# Nanobody mutations against the molybdopterin synthase sulfur carrier subunit

The target is the molybdopterin synthase sulfur carrier subunit from Nesterenkonia.

Target sequence: MSEHETRAVTVRLYAAAAEAAGTHELTVAVDQHPLPLTQLLEELSGRSRELARVCGQSSCLVNGTRTRAEAGTVRPGDIVDVLPPFAGG

Starting nanobody, numbered sequentially along the chain: EVQLLESGGGLVQAGDSLRLSCAASGRTISNYVMGWFRQAPGKEREFVAAIGSIDGSTYYADSVKGRFTISRDNAKNTVYLQMNSLKPEDTAIYYCAADRFEIPSGRYTPGSFDYWGQGTQVTVSS

Modelled complex:
Amino acid sequence: MSEHETRAVTVRLYAAAAEAAGTHELTVAVDQHPLPLTQLLEELSGRSRELARVCGQSSCLVNGTRTRAEAGTVRPGDIVDVLPPFAGG
Amino acid sequence: EVQLLESGGGLVQAGDSLRLSCAASGRTISNYVMGWFRQAPGKEREFVAAIGSIDGSTYYADSVKGRFTISRDNAKNTVYLQMNSLKPEDTAIYYCAADRFEIPSGRYTPGSFDYWGQGTQVTVSS
């Protein structure tokens, strides 16, 4: 396994989320796992007001599975997709 | 809260080397992407270099590749910028920056970073 997968969560951003963040992909190092998905989203939202707005309206996938923020956790090696309401349509 | 303080700037001749330091306090930087930006008089702040927190990946602006090296020492909570073969166009205020999120494409902008130092002046005479 790569060093990246032992400490990192990958965040893929789509549509308005990618535009607000200026990139389609971020990675974040985590020491504690499992990390609450709400905490990851709060950190992401803190980057800008526009990203906060878009993230608040978005659904999330964790390793391809739709996951509610308040029930979800992430671990090193996980991939989180942030999908604004219009990403699928 | 991360507080950043740059040091090591000064006046040097073209072709010289200089090493900048950025001491962090408030939190350890082990999980932070650390970066350097610079701002020449009358210009916008531009990206110089960044170093990731996960596997030590480094990112450089094209104008400094091969001449500048970013490094970090997590035990000292410090990041460095080794600047070799300095040119007059490297003259600027150099700022240290920190953020939680790494950008694998390497396309960093000032908006990519949450925390900033106050800057240290580097002047390269011809």
């Amino acid at each position: 396994m790569s060093e990246h997968e032992t400490r990192a969560v990958t965040v893929r951003l789509y549509a308005a989320a990618a535009e607000a963040a200026g990139t389609h992909e971020l990675t974040v190092a985590v020491d504690q796992h499992p990390l609450p998905l709400t905490q990851l989203l709060e950190e992401l939202s803190g980057r800008s007001r526009e990203l906060a707005r878009v993230c608040g309206q978005s659904s999330c996938l964790v390793n391809g599975t739709r996951t509610r923020a308040e029930a979800g956790t992430v671990r090193p090696g996980d991939i989180v997709d942030v999908l604004p309401p219009f990403a699928g349509g | 809260e991360v507080q950043l303080l740059e040091s090591g700037g000064g006046l040097v001749q073209a072709g010289d080397s200089l090493r900048l330091s950025c001491a962090a306090s408030g939190r350890t930087i082990s999980n932070y992407v650390m970066g350097w930006f610079r701002q020449a008089p009358g210009k916008e702040r531009e990206f110089v270099a960044a170093i990731g927190s996960i596997d030590g990946s480094t990112y450089y602006a094209d104008s400094v590749k091969g001449r500048f090296t970013i490094s970090r020492d997590n035990a000292k909570n410090t990041v460095y910028l080794q600047m070799n073969s300095l040119k007059p166009e490297d003259t600027a205020i150099y700022y240290c920056a920190a953020d939680r999120f790494e950008i694998p494409s390497g396309r960093y902008t000032p908006g990519s970073f949450d925390y900033w130092g106050q800057g240290t002046q580097v002047t390269v005479s011809s």

All structures and binding outcomes described here are computational predictions, not measurements.

## 1. Mutant R100P

R100P, in the binder's CDR3, is predicted to be very harmful relative to the starting design, the initial baseline. The arginine packs against target V28, hydrogen-bonds to the A29 backbone and forms a salt bridge with E43. Proline lacks its reach and charge, and the mutant cannot be placed reliably on the target.

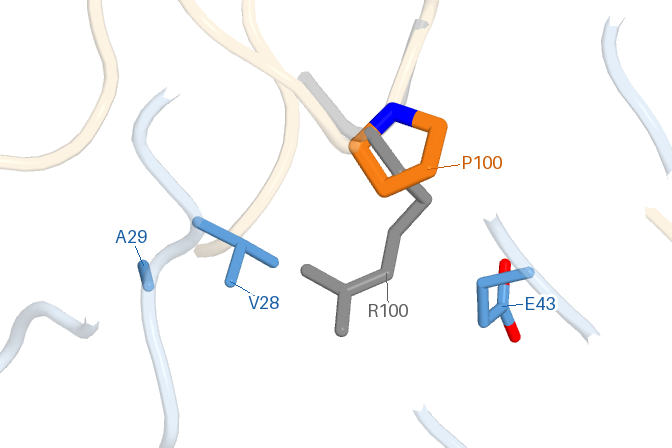
R100P near target V28, A29 and E43, with the old side chain gray, the new one orange and target residues blue. Dashes in these pictures mark polar contacts in a single prediction; a bond that most other predictions lack is treated as absent in the text.

## 2. Mutant N31W/F101E

Together, N31W in CDR1 and F101E in CDR3 are expected to reduce affinity sharply. Binder N31 hydrogen-bonds to target R7 and D31, while F101 lies between a target strand (L26, V28) and helix (L40, E43, L44, R47). No dependable complex emerges. Bulk at the polar site or charge among the leucines could be responsible.

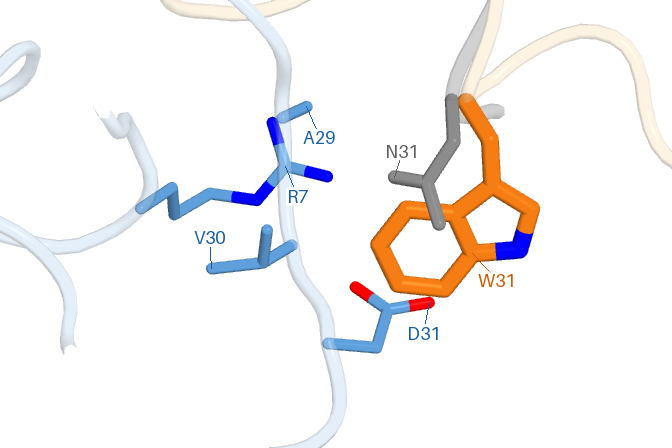
N31W overlaid on the baseline pose, near target R7, A29 and D31.

## 3. Mutant S30Y/G56D/G111S

The combination of S30Y (CDR1), G56D (CDR2) and G111S (CDR3) is predicted to be helpful and becomes the baseline. Serine only grazes target R7, whereas tyrosine packs against R7 and D31 and gains a backbone hydrogen bond to R7. Binder I54 loses target H4, and positions 56 and 111 make no lasting contact. The tyrosine is a plausible contributor, but is not tested alone.

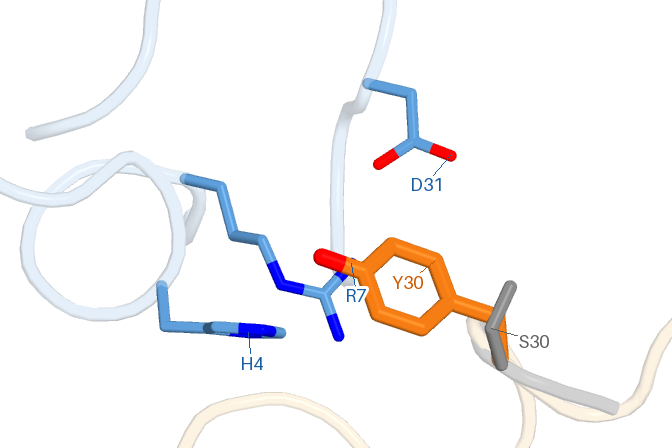
S30Y beside target H4, R7 and D31.

## 4. Mutant S53A/F101N

Pairing S53A in CDR2 with F101N is predicted to be highly damaging, and the binding mode becomes uncertain. Binder S53 makes a backbone hydrogen bond with target R7. Alanine removes its hydroxyl, while asparagine puts a small polar group into the largely hydrophobic site of F101. Their effects cannot be separated.

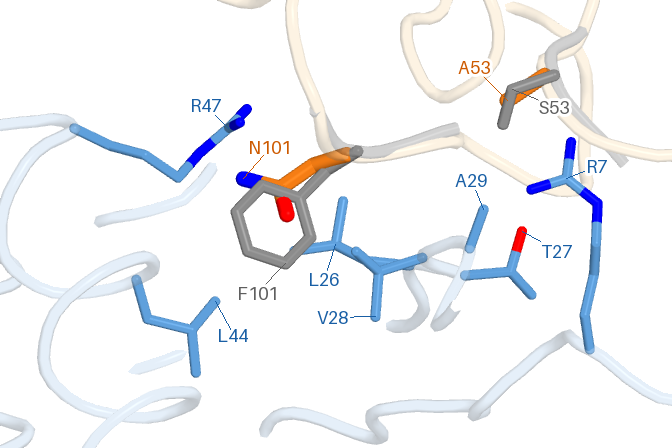
F101N and S53A overlaid on the baseline pose, near target R7, L26, V28 and L44.

## 5. Mutant E102R

E102R in CDR3 is expected to reduce affinity greatly. The glutamate pairs with target T27 through main-chain atoms that arginine also has, yet no reliable complex forms. The side chain may help to shape the loop.

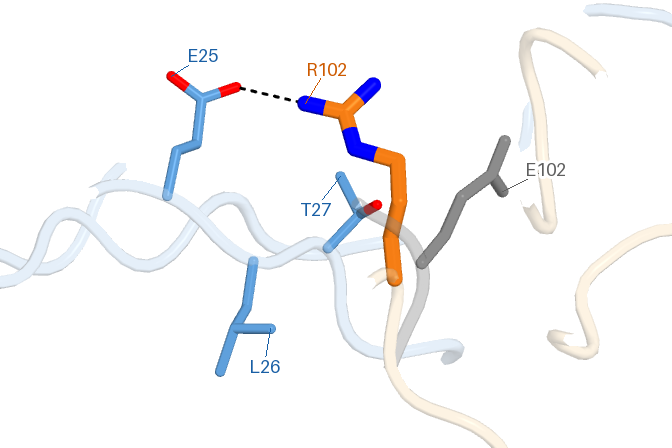
E102R alongside target E25, L26 and T27.

## 6. Mutant R100G

R100G is predicted to be severely harmful, leaving no convincing placement. Glycine has no side chain to reach target V28, A29 or E43. Since flexible glycine and rigid proline both fare badly, the missing arginine is the likely common cause.

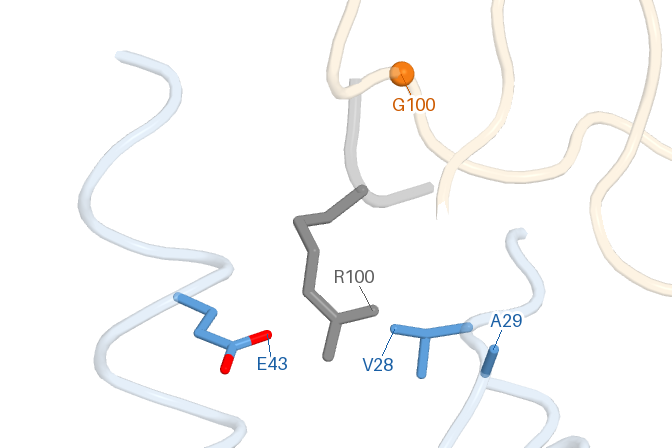
R100G overlaid on the baseline pose, near target V28, A29 and E43.

## 7. Mutant Y30V/R100K

With Y30V and R100K, affinity is expected to be much reduced. Lysine keeps the salt bridge to target E43 but loses V28 and A29, while valine merely brushes R7. Binder I54 regains target H4. Retaining the charge does not rescue this pair, although either mutation could account for the loss.

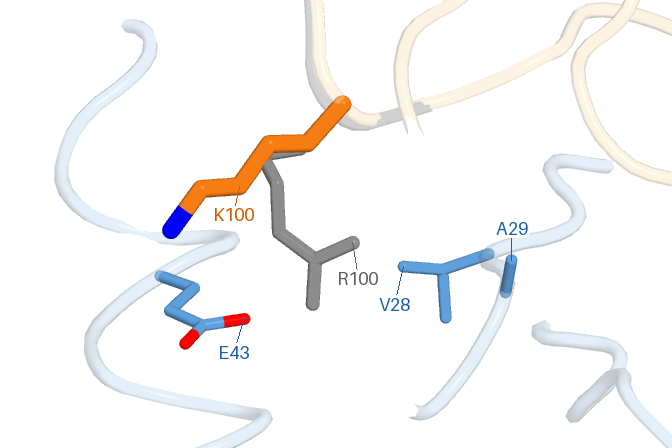
R100K near target V28, A29 and E43.

## 8. Mutant F101M

F101M is predicted to be very damaging. Methionine keeps most of the phenylalanine's partners but misses target L40, and binder Y30 loses its packing on target D31. A flexible chain probably fills this site less well than a flat ring.

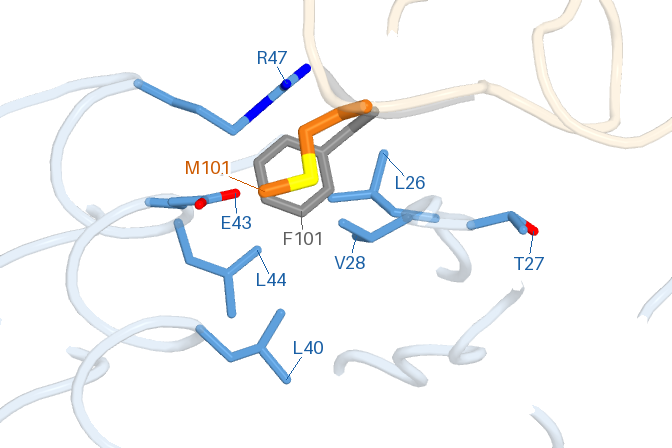
F101M among target L26, V28, L40, E43, L44 and R47.

## 9. Mutant F101I

A large reduction in affinity is expected from F101I, for which no trustworthy complex appears. Isoleucine is shorter and branches near the backbone, so it may be unable to span the target's strand and helix. Hydrophobicity alone seems insufficient.

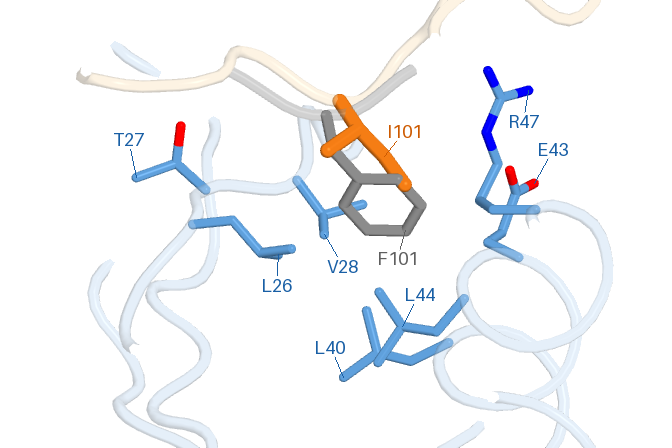
F101I among target L26, V28, L40, L44 and R47.

## 10. Mutant P110E/D114L

The CDR3 mutations P110E and D114L are together predicted to be advantageous, and both enter the baseline. Neither original residue touches the target consistently. E110 stays clear, and L114 only skims target G46, so the contacts do little to explain the gain.

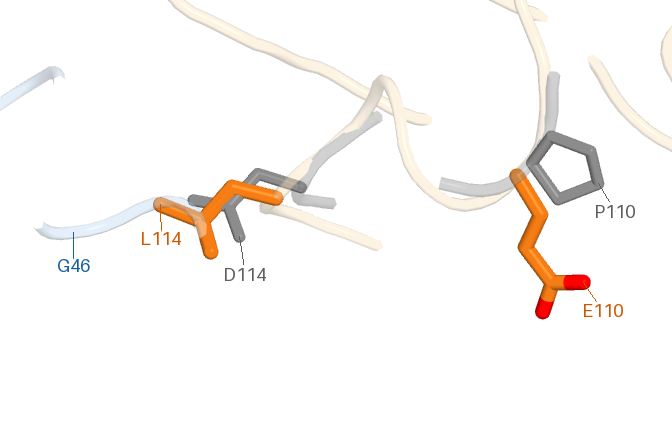
D114L and P110E, shown with target G46.

## 11. Mutant S57R

S57R in CDR2 is expected to enhance affinity and is carried forward. Neither serine nor arginine makes a persistent contact. Added positive charge might suit this acidic target at a distance, but that is conjecture.

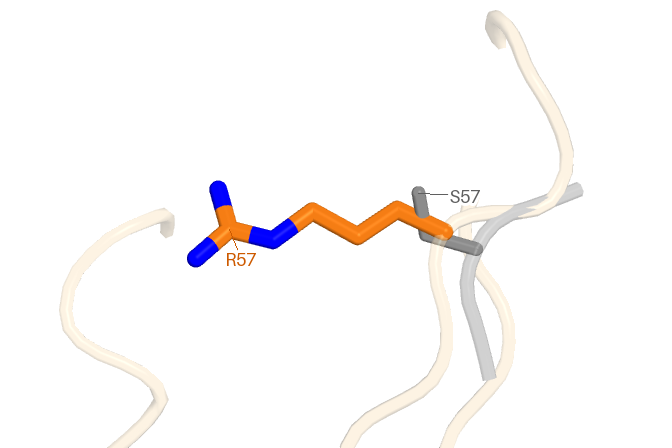
S57R, with no target residue close enough to draw.

## 12. Mutant E102D

E102D is predicted to be very harmful. Aspartate preserves both the charge and the main-chain bond to target T27, but binder R100 loses its packing on target V28. Side-chain length may therefore influence how the neighboring residues sit.

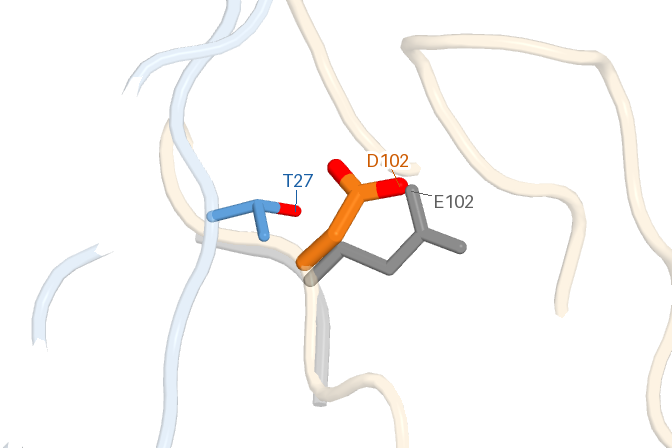
E102D beside target T27.

## 13. Mutant I54L/R100T

Combining I54L in CDR2 with R100T is expected to reduce affinity substantially. Leucine keeps target A8 and A29 but trades H4, which the baseline again touches, for R7. Threonine only grazes the target strand and lacks the E43 salt bridge. Binder Y30 and S53 also lose their backbone hydrogen bonds to R7. The outcome fits the other R100 replacements, though I54L may contribute.

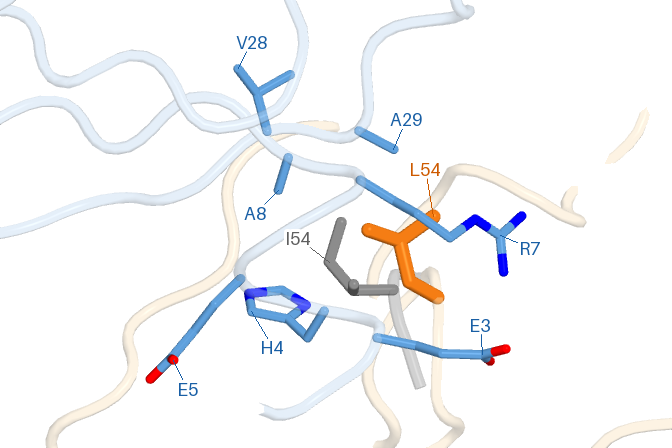
I54L near target H4, R7, A8 and A29.

## 14. Mutant E102M

E102M is predicted to be harmful, though less so than E102R or E102D. Methionine retains the bond to target T27 and adds packing on T27 and V28, but binder P104 loses target L26. Its roughly glutamate-like length may limit the disturbance.

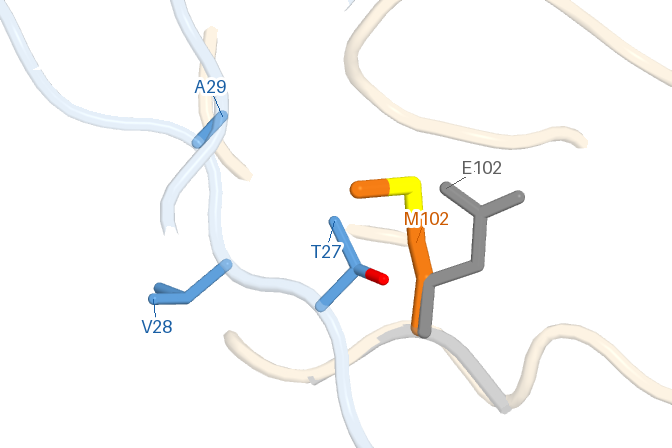
E102M against target T27, V28 and A29.

## 15. Mutant F101Y/I103N

Affinity is expected to be reduced by F101Y with I103N, both in CDR3. Tyrosine gains a hydrogen bond to target E43 but loses L40 and R47. Asparagine keeps the isoleucine's packing on target T23 and L26 and adds a hydrogen bond to T23, while binder P104 loses L26. The new bonds apparently fail to offset the lost packing.

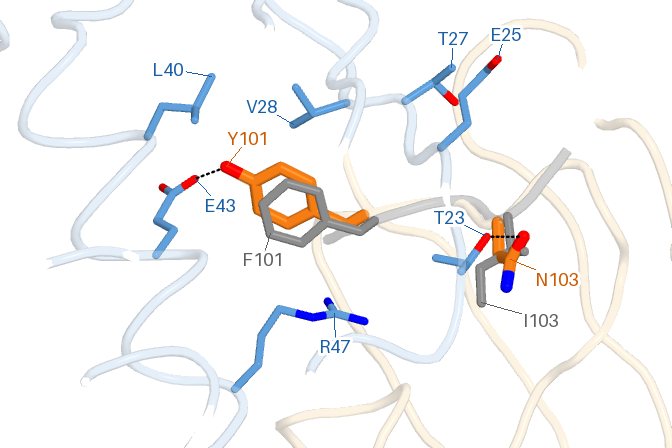
F101Y and I103N near target T23, V28, L40, E43 and R47.

## 16. Mutant S53G/S112I

S53G with the CDR3 mutation S112I is predicted to be strongly damaging. Binder positions 53 and 30 both lose their backbone hydrogen bonds to target R7, although I54 gains V28. Position 112 only grazes target R47 as either residue. Glycine may loosen the hold on R7, but its effect is not isolated.

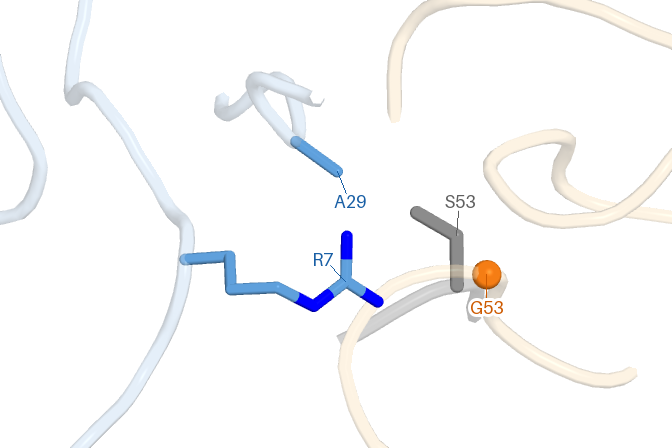
S53G near target R7 and A29.

## 17. Mutant S53W/I103S/S112W

Introducing S53W, I103S and S112W is expected to reduce affinity severely, with no credible complex. Large rings replace serines beside target R7 and R47, while position 103 loses the hydrophobic side chain that meets T23 and L26. Crowding and lost packing are both possible causes.

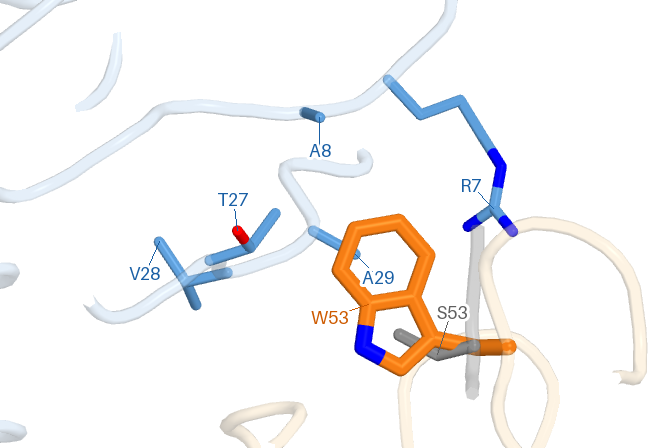
S53W near target R7, A8 and A29.

## 18. Mutant I103V/P104E

I103V and P104E in CDR3 are jointly predicted to be very harmful. The original residues cover target T23, E25 and L26, whereas neither replacement stays in contact. Valine may be too short, and glutamate may be repelled by E25. New packing of binder I54 on target T27 and binder L114 on target G46 does not compensate.

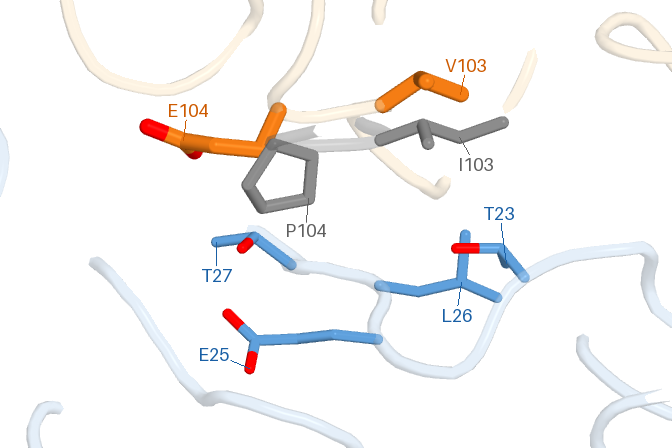
P104E and I103V near target T23, E25, L26 and T27.

## The best design and what the target favors

The best design is mutant 11, which carries S30Y, G56D, S57R, P110E, G111S and D114L. It has a confidently modelled interface and is expected to have greatly enhanced affinity over the start.

Final sequence: EVQLLESGGGLVQAGDSLRLSCAASGRTIYNYVMGWFRQAPGKEREFVAAIGSIDDRTYYADSVKGRFTISRDNAKNTVYLQMNSLKPEDTAIYYCAADRFEIPSGRYTESSFLYWGQGTQVTVSS

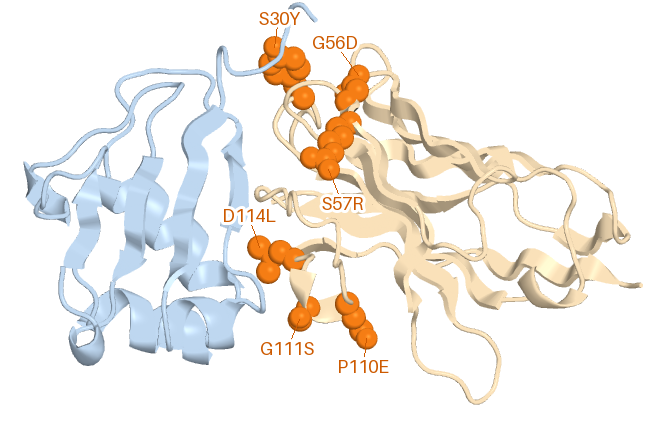
The final complex, with the target pale blue, the binder pale orange and side chains that differ from the start as orange spheres.

The predictions favor keeping the binder's CDR3 core intact. Position 101 prefers phenylalanine, whose ring reaches from target L26 and V28 to L40 and L44. Position 100 prefers arginine, which links the target's strand to E43, while neighboring D99 pairs with target R47. Position 102 prefers glutamate despite bonding through its main chain. Nonpolar I103 and P104 cover the strand around target L26, although they are only tested in combinations.

Around target R7, the favored arrangement has aromatic Y30, polar N31 and small S53, with I54 packing on target A8 and A29. This evidence also comes from combined mutations.

The predicted gains arise at the edge of the interface or outside it. The changes to avoid are replacements at binder positions 100 to 102, even conservative ones, and combinations that sacrifice packing on target L26 or the hydrogen bonds to target R7.